User: A loop phenylalanine, flanked by a proline and a glutamate, sits in the site where a nanobody is modelled against a DUF3575 domain-containing protein from Bacteroidia.

The target is: MILRHIYSHMRYLKRTFFIFILCISLSAHTQAQKTIAVKTNIPYWATASPNLGVEVAFRHKMTFELSGGYNPFEFGNDKQWKHWIIWPEARYWLNETFNGHSIGLHGVFAGFDVGGLELPFNLVPELKNRRVEGNINGIGLSYGYAWIIGNSLLLEVSAGAGYGRLKYDVFTNGDNGYKTDYGQKHYIGPTKGAISLVYLF

The starting nanobody is: EVQLVESGGGLVQPGGSLTLSCAASGFTFSALGIAWYRQAPGKKRELVAGIMGLVFPIYMDSVKGRFTISRDNAKNSVYLQMNSLRAEDTAVYYCAATVMSGFIFRSYWGQGTLVTVSS

Computed backbone of the complex, before any changes:
Amino acid sequence: MILRHIYSHMRYLKRTFFIFILCISLSAHTQAQKTIAVKTNIPYWATASPNLGVEVAFRHKMTFELSGGYNPFEFGNDKQWKHWIIWPEARYWLNETFNGHSIGLHGVFAGFDVGGLELPFNLVPELKNRRVEGNINGIGLSYGYAWIIGNSLLLEVSAGAGYGRLKYDVFTNGDNGYKTDYGQKHYIGPTKGAISLVYLF
Amino acid sequence: EVQLVESGGGLVQPGGSLTLSCAASGFTFSALGIAWYRQAPGKKRELVAGIMGLVFPIYMDSVKGRFTISRDNAKNSVYLQMNSLRAEDTAVYYCAATVMSGFIFRSYWGQGTLVTVSS
Repeated sequence: MILRHIYSHMRYLKRTFFIFILCISLSAHTQAQKTIAVKTNIPYWATASPNLGVEVAFRHKMTFELSGGYNPFEFGNDKQWKHWIIWPEARYWLNETFNGHSIGLHGVFAGFDVGGLELPFNLVPELKNRRVEGNINGIGLSYGYAWIIGNSLLLEVSAGAGYGRLKYDVFTNGDNGYKTDYGQKHYIGPTKGAISLVYLF
Repeated sequence: EVQLVESGGGLVQPGGSLTLSCAASGFTFSALGIAWYRQAPGKKRELVAGIMGLVFPIYMDSVKGRFTISRDNAKNSVYLQMNSLRAEDTAVYYCAATVMSGFIFRSYWGQGTLVTVSS
């Protein structure tokens, strides 16, 4: 019985492995040097937010990244930080592509439905008893630093700040909350922060 | 329109097992996450277990190792296997789906199924 389960998984794994090998082979055919990175922001996972980024070299010392994450859940006591967010970013590397200092220009696009949160430094104290639904669309500048920590592995720290248009509706807490306010604002501030584990192809 | 129907609740002895089912209809591939929630008497509703996207389960600490969430896309259903049940697991259990409609999160909730763990 256990051997039959192993055989079933091995057939599925063989097909999945073949598809994966084909994808790697196509990439290796076009690249003598590593030009594609896949990354994830480690602390972001601690907020129950899966996230992924893909970064490709398209010119000498220049890369383009598309990254994003989301959280679809409500937690207890009307606490939630449902959101999706994406960052398209063009980066210039000061020394080598995927090593050391980089600077970038990115967009930031997010939709959110957040409530019941106590933010650090008492930034938005009314959010503890309110739910805010909205979006932000903006542009920012970033700085990053990447360390080579193994064969094909990097650790990267990055941070960015910028400008955006914030549109929002404010609701009372609970399932049947009603709208109490709305608005649009110009946002100036942080747009990106990451401590990422990066794999190069 | 998304509809969710829970089933499988009932009375069970401590240490017993129960499988909850959630059948979805009107559901499209725009779902971002599906989860089980519970509300005990006199308490606010809380997350029990969820699936992010296709494959990433999340469990609250109180149920980790005892409950297993799974999804059957062919039947458009989500299951919660509850093992080693305790009196504190007594609650109404709700299935919920979060979808993106346009650029807006929308959450859809079932009617709930009662689970009672009692001698």

How do they meet?

Reply: That phenylalanine is target F73, and its loop lies against the binder's framework and its three variable loops, CDR1 to CDR3. Nearby, CDR2 reaches target W45 in a helix, and CDR3 covers target W84 in a strand. Numbering is sequential along each chain and follows no antibody scheme. Every structure and ranking here comes from computation, with no affinity measured.

User: What does M52T in the binder's CDR2 do?

Reply: This variant ranks worse than the start. Threonine still lies against target P50, P72 and F73, as methionine does, and binder L54 gains a contact with P50. However, binder G53 loses its backbone hydrogen bond to target Y70, and binder L47 and M60 leave target F73 and F75, respectively. The shorter side chain may change how the surrounding surface settles.

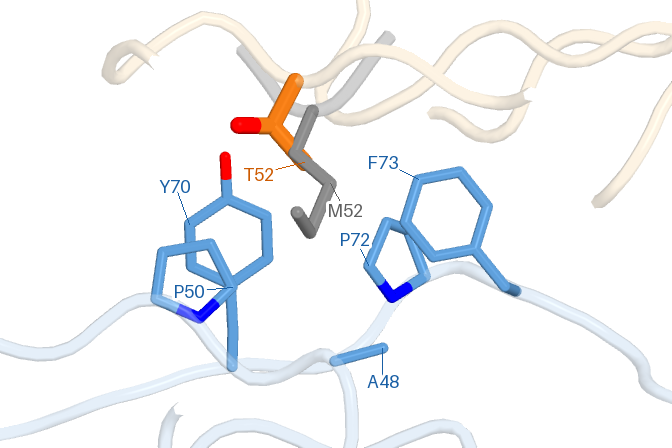
M52T is shown with the old side chain in gray, the new one in orange, and target A48, P50, Y70, P72 and F73 in blue. Throughout, dashed lines are the polar contacts of just the one model drawn; the text counts only contacts that most of the models share.

User: What about M100L in CDR3?

Reply: It is predicted to bind better and becomes the best design so far. Both side chains rest on target W84, so the contacts alone do not explain the gain. Leucine is less flexible than methionine and may sit more steadily on the indole ring.

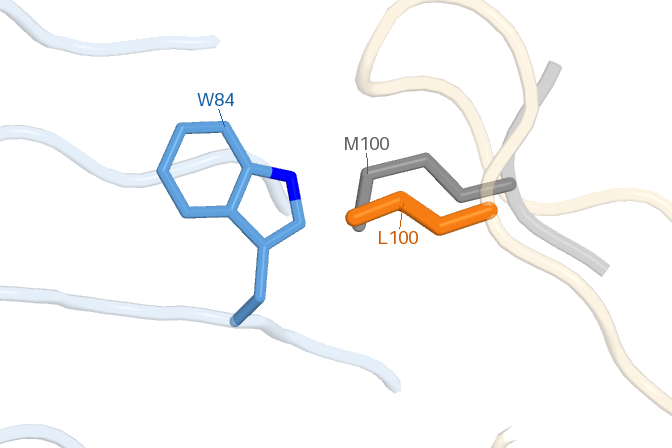
M100L is shown beside target W84.

User: With L100 in place, how does F56I fare?

Reply: The ranking is about the same, so the substitution is not kept. Either residue at this CDR2 position touches target W45, and binder M52 now reaches it too. An aromatic ring appears unnecessary for covering this tryptophan.

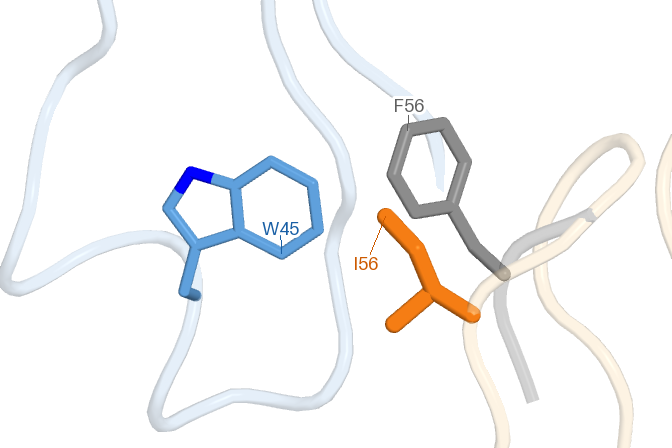
F56I is shown beside target W45.

User: And M52E?

Reply: That variant ranks far lower than the best design so far. Methionine contacts target P50 and F73, whereas the glutamate variant cannot be placed reliably on the target. A likely reason is the cost of burying a charge against nonpolar rings.

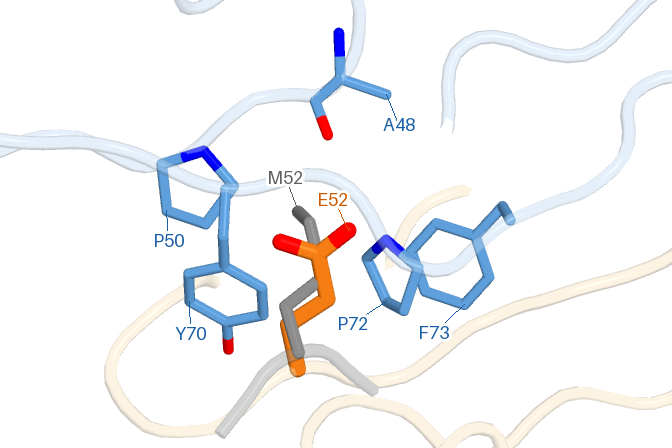
M52E is shown with target A48, P50, Y70, P72 and F73.

User: What happens with L32S, I34L and A35V together in CDR1?

Reply: They are predicted to bind far worse, with no dependable arrangement of the complex. Beforehand, binder L32 lies on target Y70 and forms a backbone hydrogen bond to it, while A35 rests on target F73 and I34 only grazes that ring. Serine may remove useful nonpolar surface, or valine may crowd F73, but their effects cannot be separated.

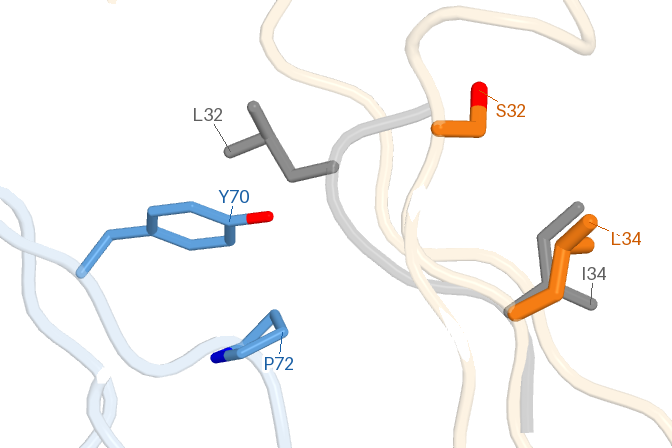
L32S and I34L are shown near target Y70 and P72, with the variant laid onto the earlier design's pose.

User: How about G33L, I34M and S107D?

Reply: This combination ranks far worse, and its position on the target is uncertain. The original residues make only glancing contacts: binder G33 with target P72 and F73, I34 with F73, and S107 in CDR3 with target K82. Leucine might not fit where glycine does, though no single substitution can be blamed.

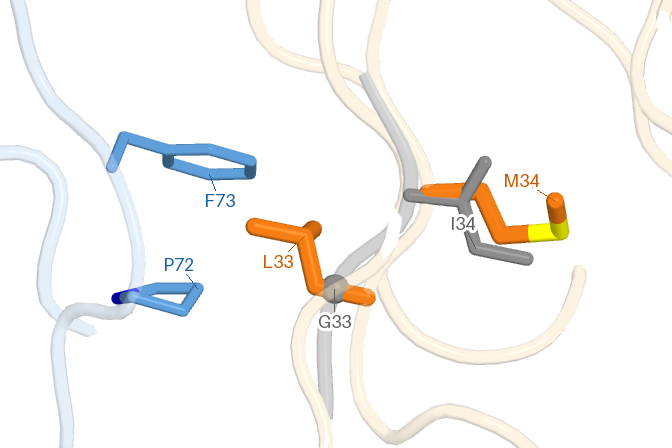
G33L and I34M are shown near target P72 and F73, with the variant superimposed on the earlier design's pose.

User: What does L32D do alone?

Reply: It ranks far lower. Aspartate hardly reaches target Y70, giving up both the packing and the backbone hydrogen bond seen with leucine. Binder G53 also loses its bond to Y70, although binder F105 gains a contact there. A nonpolar side chain on the tyrosine ring probably helps align those backbone bonds.

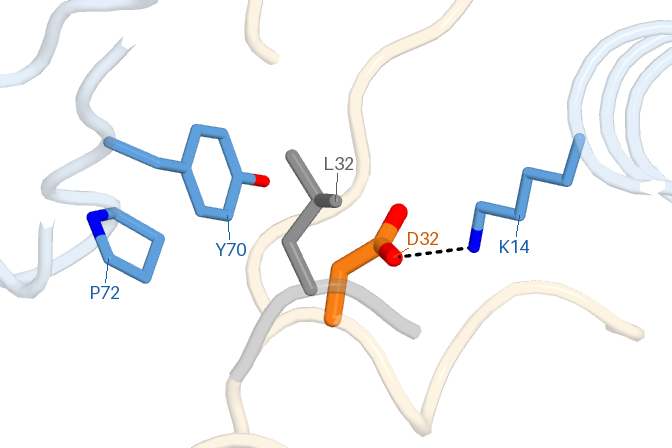
L32D is shown with target K14, Y70 and P72.

User: And I51R and G53V in CDR2, combined with L100I?

Reply: The variant is predicted to bind worse. Binder position 51 still skims target F73, position 53 keeps its backbone bond to target Y70, and position 100 stays on target W84. Elsewhere, binder V55 gains target P50 while binder M60 loses target F75. These modest shifts do not identify a cause.

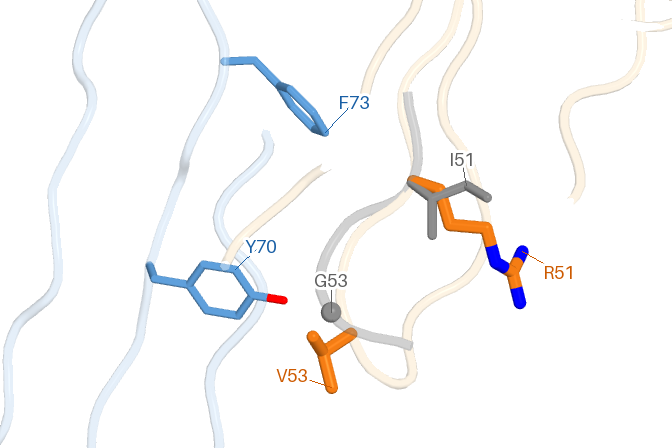
G53V and I51R are shown near target Y70 and F73, with the old binder laid onto the new pose.

User: How does M52F compare?

Reply: It ranks higher, and F52 joins L100 in the best design so far. Where methionine touches target P50 and F73, phenylalanine also reaches A48, Y70 and P72. Its broad, flat ring plausibly fills this patch more completely, since aromatic rings pair well with both prolines and other aromatics.

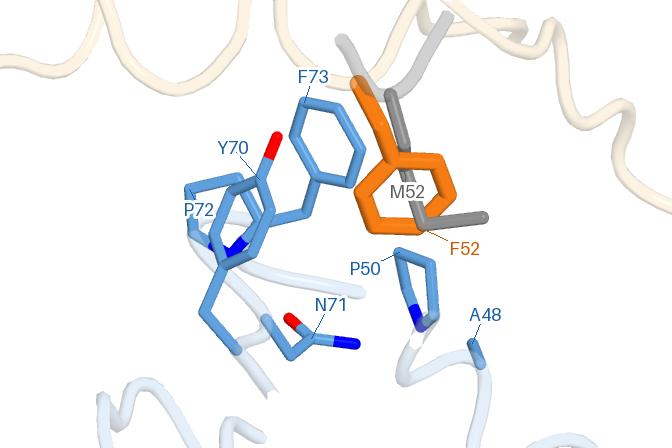
M52F is shown among target A48, P50, Y70, N71, P72 and F73.

User: What about I58V in CDR2?

Reply: Valine ranks worse here. Both residues contact target F73, so no partner is lost. Valine is one carbon smaller, however, and may cover the ring less fully.

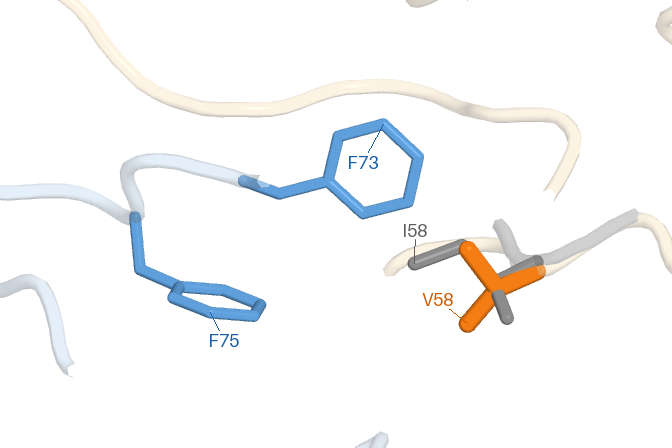
I58V is shown beside target F73 and F75.

User: What does F52L do?

Reply: It is predicted to bind far worse than the best design so far. Leucine retains target P50, P72 and F73 but loses A48 and Y70. Being hydrophobic seems insufficient at this position, where the ring's reach and shape probably matter.

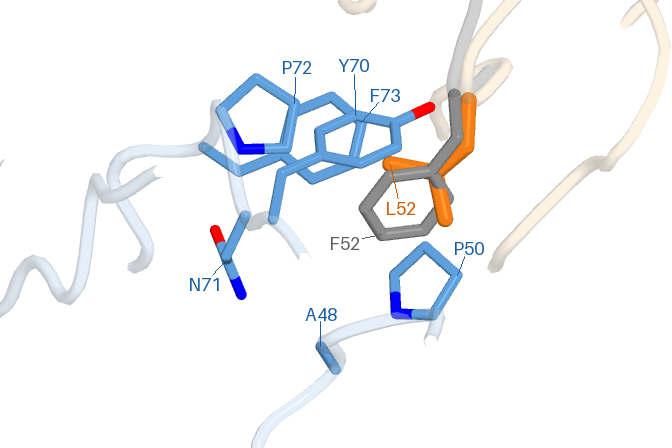
F52L is shown among target A48, P50, Y70, N71, P72 and F73.

User: And I34T?

Reply: The ranking is essentially unchanged, and I34 stays. Isoleucine and threonine both only brush target F73, which fits a position that contributes little directly to the interface.

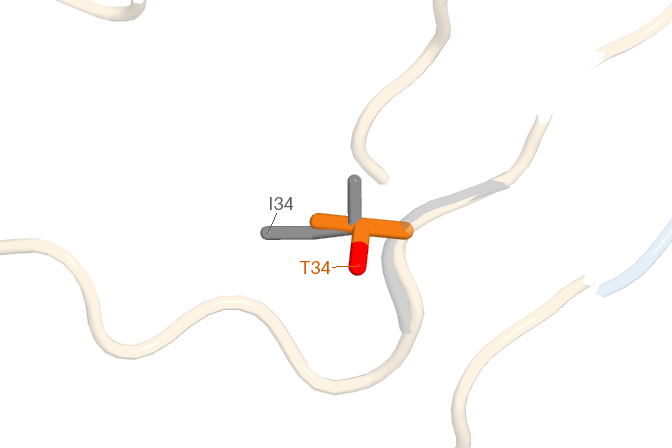
I34T is shown with no target residue close enough to be drawn.

User: What happens with F56I, I58L and I104R?

Reply: Together they rank better, and all three enter the best design so far. Binder I56 keeps the contact with target W45, while L58 extends beyond target F73 to A48 and F75. In CDR3, I104 scarcely meets target E133, but the long, positively charged R104 forms salt bridges with E133 and D169. Binder L32 also picks up target P72. F56I alone makes little difference in an earlier background, so the added packing and charge pairing are the likelier contributors, though neither is isolated.

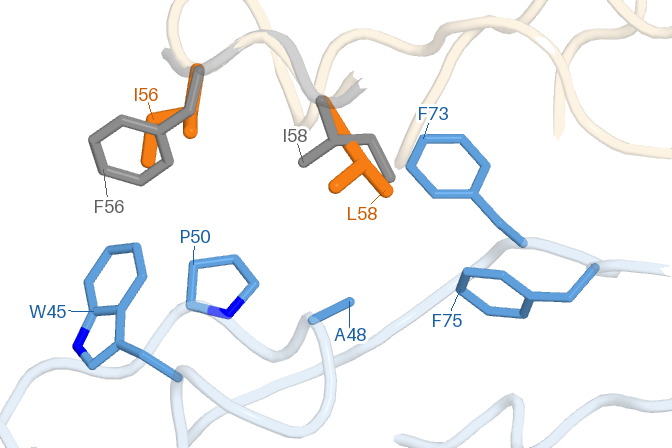
I58L and F56I are shown with target W45, A48, P50, F73 and F75.

User: How does G33E fare on that design?

Reply: It ranks far lower. Glycine lightly touches target P72 and F73, whereas glutamate presses against both and against Y70, to which it also hydrogen bonds. Meanwhile, binder L32 loses its backbone bond to Y70 and its contact with P72, and binder F52 loses Y70. The added side chain seems to make its contacts by displacing more useful ones.

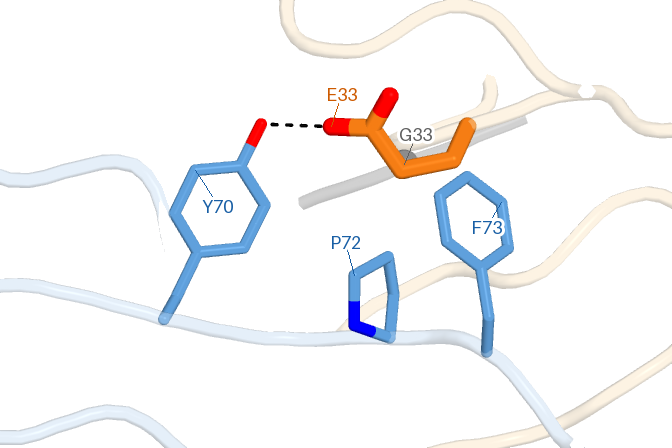
G33E is shown beside target Y70, P72 and F73.

User: What about T28I, F52P and R104G?

Reply: This variant is predicted to bind far worse. Binder position 28 in CDR1 has no lasting target contact either way. P52 gains a backbone bond to target Y70 but loses A48 and P72, and G104 gives up the salt bridges. Binder I56 also leaves target W45, and L58 and M60 leave target F75. New contacts from binder V55 to target W45 and P50, and from binder F105 to target F112, apparently do not compensate. Losing the ring and losing the charge could both contribute.

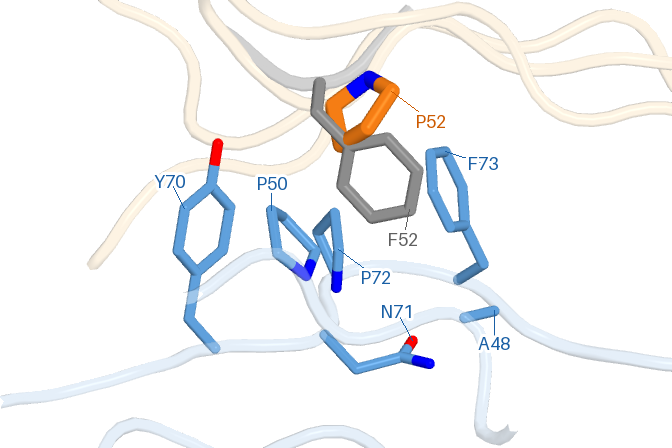
F52P is shown among target A48, P50, Y70, N71, P72 and F73.

User: And G50F, I51Y and I56Y in CDR2?

Reply: These substitutions rank far worse. Binder F50 lies against target F73, which glycine only grazes, position 51 remains marginal, and Y56 loses the contact with target W45. Binder L47 also loses a backbone-to-backbone hydrogen bond with target F75, and binder F52 loses target Y70 and P72. The combined bulk may push the target loop out of place.

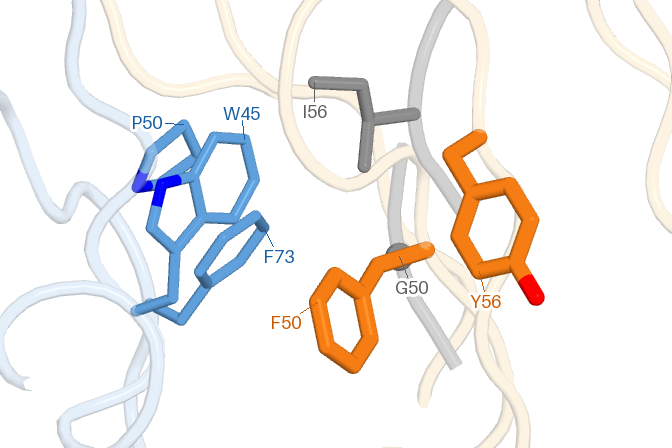
G50F and I56Y are shown with target W45, P50 and F73.

User: Which design ranks highest overall?

Reply: The one carrying M52F, F56I, I58L, M100L and I104R ranks far better than the start, and its interface is predicted with confidence.

Its sequence is: EVQLVESGGGLVQPGGSLTLSCAASGFTFSALGIAWYRQAPGKKRELVAGIFGLVIPLYMDSVKGRFTISRDNAKNSVYLQMNSLRAEDTAVYYCAATVLSGFRFRSYWGQGTLVTVSS

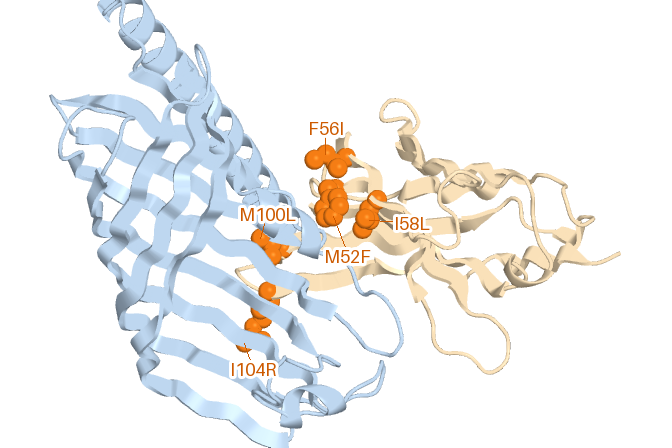
The whole final complex is shown with the target in pale blue, the binder in pale orange, and side chains that differ from the start as orange spheres.

User: What does this target want from a binder?

Reply: The predictions favor close nonpolar packing around the target stretch from Y70 to F75. The clearest preference is phenylalanine at binder position 52, spanning target A48, P50, Y70, P72 and F73. They also favor leucine at 32 against target Y70, and leucine at 100, which covers target W84 alongside binder F103 and F105. Leucine at 58 and arginine at 104, the latter facing target E133 and D169, are favored as part of a combination. Position 56 accepts isoleucine or phenylalanine against target W45.

The framework supplies modelled polar contacts that no variant tests directly: binder Y37 with target E74, K44 with D78, and R45 with E74 and D175.

The predictions argue for keeping glycine at 33 and preserving the backbone bonds from binder positions 32 and 53 to target Y70. They disfavor acidic side chains at 32, 33 or 52, a smaller replacement for F52, valine at 58, and crowding several new aromatic rings into CDR2 at once.